Substitutions in a minibinder against a PaaI family thioesterase

The starting design is a 92-residue helical minibinder that lies across the strands of a PaaI family thioesterase from Methylobacterium. All structures and outcomes here are computed predictions, not measurements, and real binding may differ.

Target sequence: MDGADDGKIYGADIPFARLCGIEALEVVEGRTRLRLELGPQHGNNLGIAHGGILCTLLDIAMGTVARLTAGRPVVTLDMQTRFLSPGHGLLLAEGRVTRAGQSILFCDAEIRDEAGRVVATATGVFKPVGAAGGPGDKGPGDEGPGAEGSAGRG

Starting binder sequence: SELEEELEEAEDELLDALEDVFDALEKDDDDFDEELIREVAQYFSRYSQLLLGYEDENGEKRFKEFKKKIKKRFKNYPAEDVEAFIKVFFPQ

Binder Leu25, Phe32, Ala84, Phe85 and Val88 cover a hydrophobic patch around target Ile104 and Phe106. From helix 2, binder Glu34 and Ile37 rest against target Leu77. In the loop after helix 1, binder Asp28 hydrogen-bonds to the target's Gln102–Ser103 loop. On helix 4, binder Asp81 forms a salt bridge with target Arg99, while binder Lys87 sits near the like charge of target Arg96. Each variant is built on the best design so far, called the parent.

Predicted affinity for Glu34→Tyr: a decline from the parent. The glutamate lies against target Leu77 and Lys127, whereas the tyrosine variant cannot be placed reliably on the target. A bulky, neutral ring may suit the neighborhood of a lysine less well than an acid does. Glu34 stays.

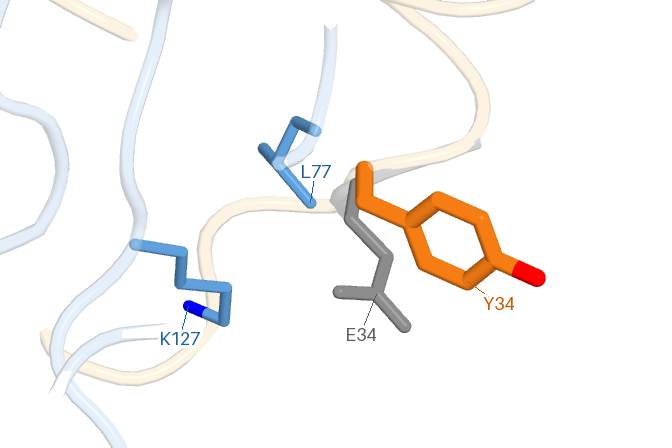
Glu34→Tyr beside target Leu77 and Lys127, with the old side chain in gray, the new one in orange and target residues in blue. Dashes in these pictures mark polar contacts in a single prediction; the discussion ignores those that don't recur across predictions.

Computed against the parent, Arg38→Tyr is positive for binding. The arginine, on helix 2, has no lasting contact with the target, but the tyrosine settles against target Leu77. Its ring probably helps by covering more of that nonpolar side chain. This variant becomes the parent.

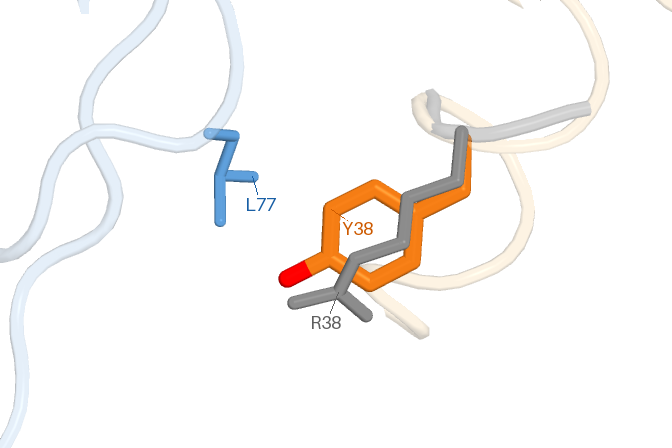
Arg38→Tyr beside target Leu77.

Phe44→Leu + Ala84→Met + Pro91→Tyr appears in the model to impair binding. Binder Tyr91 reaches target Gln80, Arg82 and Thr123 and adds hydrogen bonds, while Met84 keeps the alanine's partners. However, binder position 44 loses its light touch on target Gln80, and binder Ile37 leaves target Val125. Added contacts evidently need not improve a design, and the parent is kept.

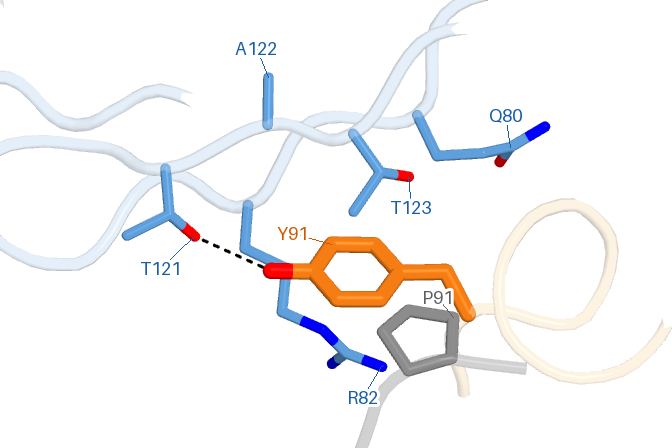
Pro91→Tyr with target Gln80, Arg82, Thr121 and Thr123.

For Asp29→Thr + Asp81→Asn, predicted binding is stronger than the parent's. Binder Asn81 replaces the salt bridge to target Arg99 with a hydrogen bond, and that arginine now also pairs with binder Asp28 and bonds to the backbone of binder Leu25. Binder Ile37 gains target Ile104, while position 29 still only grazes the target loop. Removing a competing charge may free the arginine for its new partners, though neither substitution is tested alone. Both are carried forward.

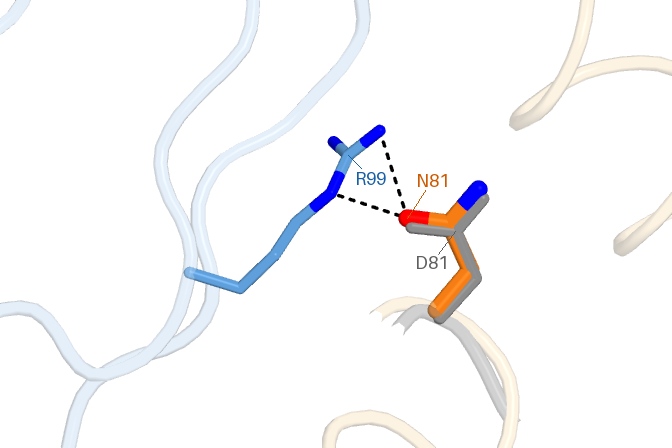
Asp81→Asn beside target Arg99, with the old binder laid onto the new pose.

In simulations of the complex, Glu34→Asp + Lys87→His + Val88→Thr is predicted to bind more favorably than the parent. Binder Asp34 adds a salt bridge with target Lys127. Where the binder's lysine only brushes target Thr123, His87 meets target Thr98 and hydrogen-bonds to target Asp108. Binder Thr88, branched like valine, preserves the contacts with target Phe106, Thr123 and Gly124. Better polar pairing is a plausible explanation, and all three substitutions enter the parent.

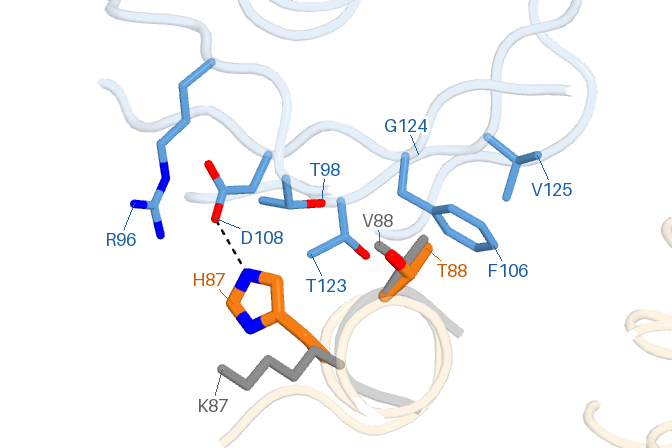
Val88→Thr and Lys87→His with target Arg96, Thr98, Phe106, Asp108 and Thr123.

With Asp23→Glu + Phe89→Trp, modelled engagement with the target likely remains steady. Binder position 23 makes no regular contact in either form. The tryptophan keeps the phenylalanine's contacts with target Asp78 and Val125 and extends to target Gln80, without a net benefit for the pair. The parent is unchanged.

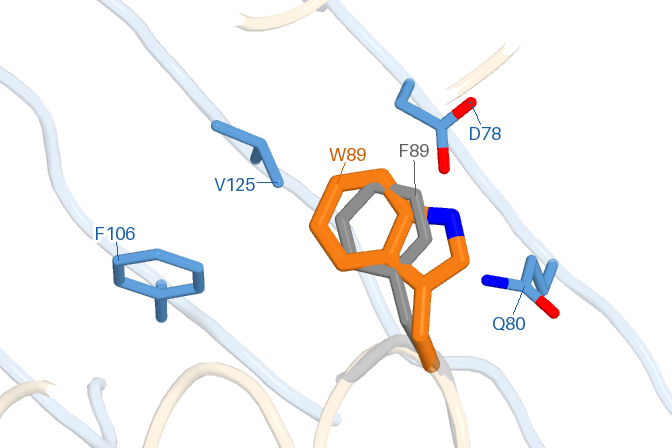
Phe89→Trp with target Asp78, Gln80, Phe106 and Val125.

Predicted affinity for Ile37→Arg + Phe44→Tyr + Glu80→Lys: a steep decline from the parent. Binder Ile37 touches target Leu77, Ile104 and Val125, but arginine retains only Leu77. Binder Lys80 loses the glutamate's contact with target Arg99, Tyr44 finds no partner, and binder Asp28 loses its hydrogen bonds to target Ser103. A charge in a hydrophobic patch and a lysine near an arginine could both be costly. None of the substitutions is kept.

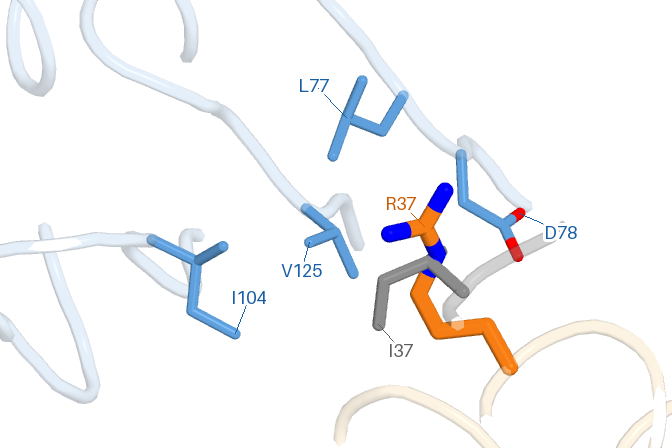
Ile37→Arg with target Leu77, Asp78, Ile104 and Val125.

Computed against the parent, Asp28→Leu + Phe32→Leu is strongly negative for binding. In the parent, Asp28 ties together target Arg99, Gln102 and Ser103, and Phe32 covers target Ser103 and Ile104. The variant has no dependable docked arrangement and is dropped. Leucine cannot reproduce a carboxylate's polar bonds and offers less surface than phenylalanine, so either loss may matter.

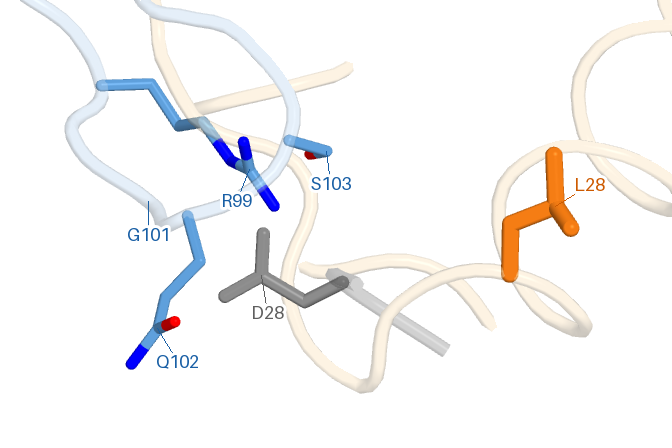
Asp28→Leu laid onto the parent's pose, with target Arg99, Gly101, Gln102 and Ser103.

Thr29→Leu + Phe32→Trp + Thr88→Lys appears to impair predicted binding severely. The binder's position becomes uncertain, so only the old contacts offer clues. Binder Thr88 sits against target Phe106, Thr123 and Gly124, where a long, charged side chain may not fit. Tryptophan might also crowd target Ser103 and Ile104, while binder Thr29 has little contact to lose. The parent stands.

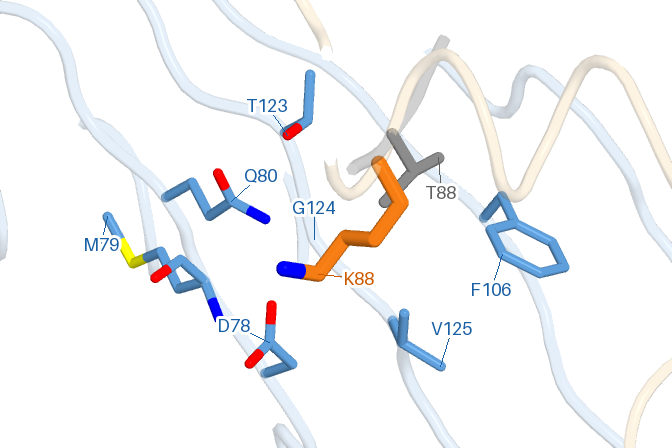
Thr88→Lys laid onto the parent's pose, with target residues including Phe106, Thr123 and Gly124.

For Ser45→Arg + Phe85→Val + Phe89→Trp, binding is expected to be stronger than the parent's. Binder Trp89 now hydrogen-bonds to target Asp78 and lies against target Gln80, Phe106 and Val125. Binder Val85 still meets target Phe106, and binder Arg45, like the serine, has no consistent partner. Elsewhere, binder Asp30 gains a salt bridge with target Arg72. Since tryptophan brings no gain in the earlier variant retaining Phe85, the smaller valine one turn away may give it room, although that pairing is not isolated. All three are adopted.

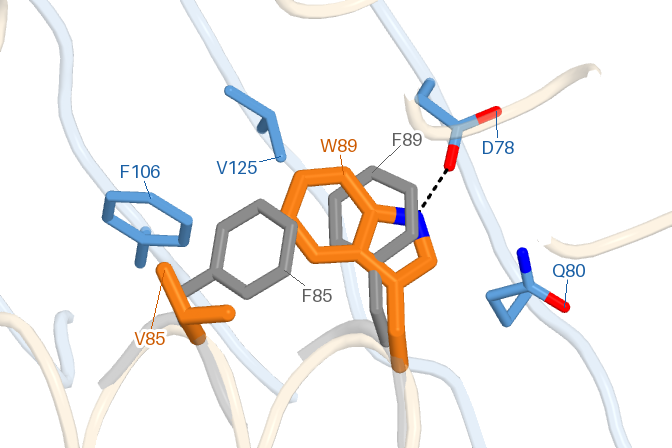
Phe89→Trp and Phe85→Val with target Asp78, Gln80, Phe106 and Val125.

In simulations, Thr29→Arg + Glu80→Arg + Trp89→Glu is predicted to bind far less favorably than the parent. No well-defined complex emerges. Binder positions 29 and 80 only skim the target in the parent, so suspicion falls on position 89, where glutamate removes the aromatic surface and would put a negative charge beside target Asp78. The arginines may contribute too, and the variant is set aside.

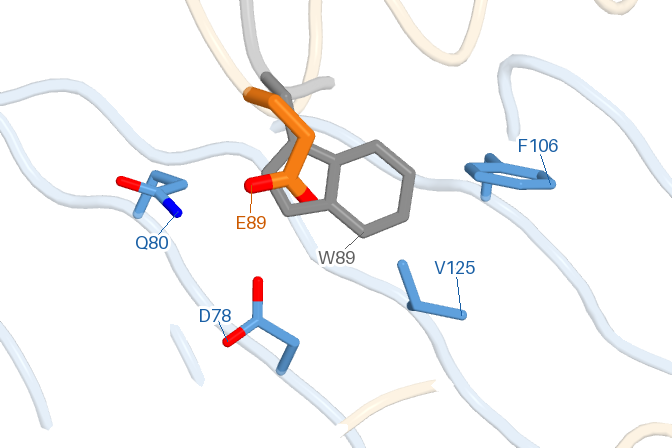
Trp89→Glu laid onto the parent's pose, with target Asp78, Gln80, Phe106 and Val125.

With Asp28→Glu + Tyr38→Leu + Gln42→Ala, predicted engagement likely fades. Binder Glu28 keeps the aspartate's salt bridge and hydrogen bonds but no longer nestles against target Gln102. Binder Leu38 hardly reaches target Leu77, binder Ile37 loses target Ile104, and position 42 remains without a partner. Looser packing may explain the result, along with the lost salt bridge from binder Asp30 to target Arg72. The parent is retained.

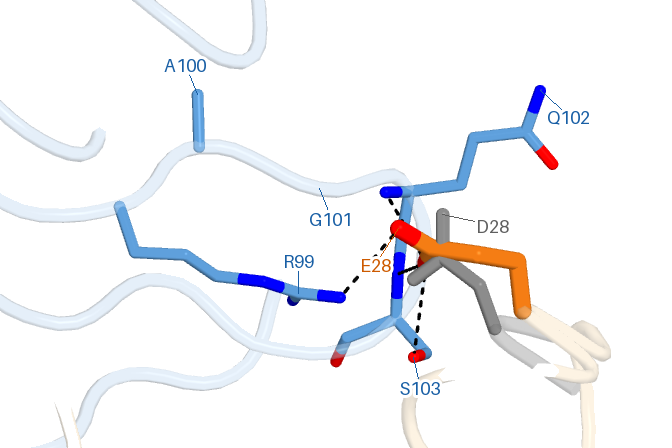
Asp28→Glu with target Arg99, Gly101, Gln102 and Ser103.

Predicted affinity for Asp28→Glu + Ile37→Ala + Asn81→Asp: a large decline from the parent. This time binder Glu28 holds only a backbone hydrogen bond to target Gln102, and target Arg99 pairs with binder Asp81 again. Binder Ala37 gives up nearly all of the isoleucine's hydrophobic contact. This fits both a need for bulk at 37 and competition between acids for the arginine. Nothing is carried forward.

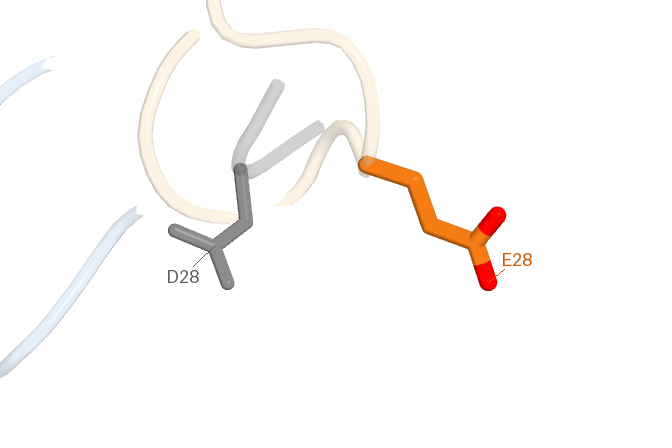
Asp28→Glu, with the old binder laid onto the new pose and no target residue close enough to draw.

Computed against the parent, Leu25→Phe + Tyr38→Ile + Glu80→Asp is sharply negative for binding. Binder Phe25 touches target Arg99 and Phe106 but lacks the leucine's contact with target Ile104 and its backbone hydrogen bond to Arg99. Binder positions 38 and 80 fall out of contact, and Asp28 loses its salt bridge and its close fit to target Gly101 and Gln102. The larger ring at 25 may displace the neighboring binder loop. The parent stays.

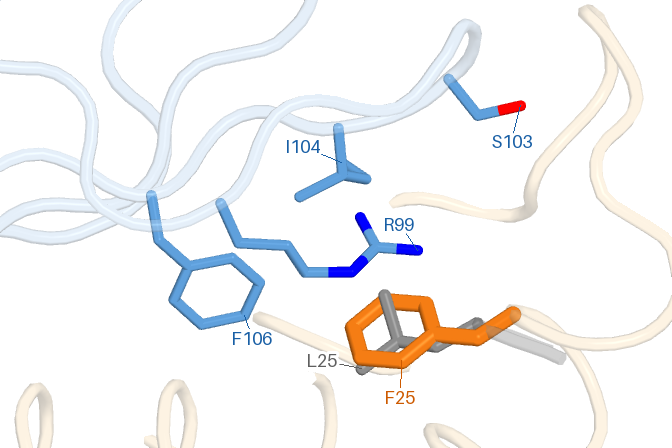
Leu25→Phe with target Arg99, Ser103, Ile104 and Phe106.

Leu14→Ile + Phe63→Arg + Asn76→Gly appears in the model to improve binding. None of these binder positions has a persistent target contact before or after. Binder Leu25 gains packing against target Arg99, while some contacts disappear, including the backbone hydrogen bond from binder Phe32 to target Lys127. The contacts do not explain the gain. All three substitutions are kept.

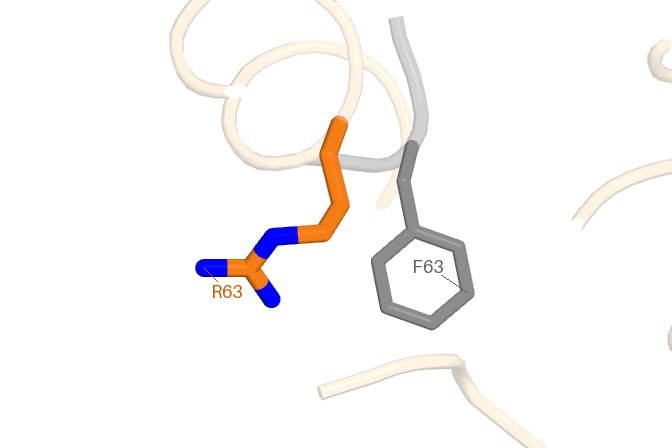
Phe63→Arg, with no target residue close enough to draw.

This last variant is the best overall, with a confidently modelled interface and predicted binding far better than that of the starting design.

Final binder sequence: SELEEELEEAEDEILDALEDVFDALEKDTDDFDDELIYEVAQYFRRYSQLLLGYEDENGEKRRKEFKKKIKKRFKGYPAENVEAVIHTWFPQ

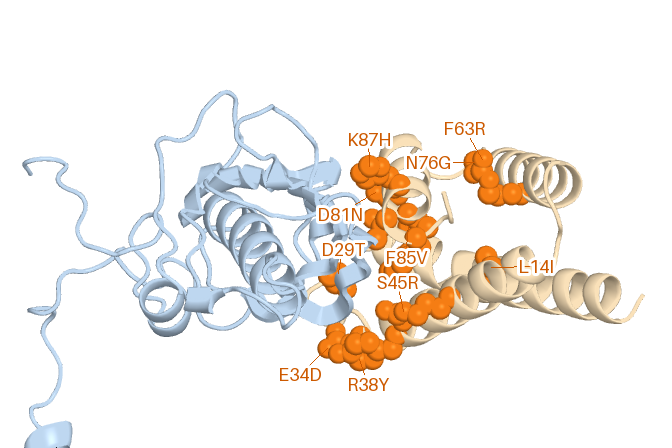
The whole final complex, with the target in pale blue, the binder in pale orange and side chains that differ from the start as orange spheres.

The predictions favor a binder that covers target Leu77, Ile104, Phe106 and Val125 with well-fitted nonpolar side chains. On the binder, that means aliphatic Leu25 and Ile37, aromatic Phe32 and Tyr38, and compact residues at 84, 85 and 88 beside a Trp89 that also hydrogen-bonds to target Asp78. Among the gains, only Tyr38 is established by a single substitution.

Around that patch, the predictions favor matched polar partners. Binder Asp28 holds the target's Gln102–Ser103 loop and shares target Arg99 with a neutral binder Asn81. Binder Asp34 pairs with target Lys127, and binder His87 with target Asp108. In the final model, binder Arg45 also forms a salt bridge with target Asp78. The changes to avoid, mostly judged in combination, are lengthening or removing the acid at binder position 28, larger rings at 25, 32 or 34, shrinking 37, replacing the ring at 38, and placing a charge at 37, 88 or 89.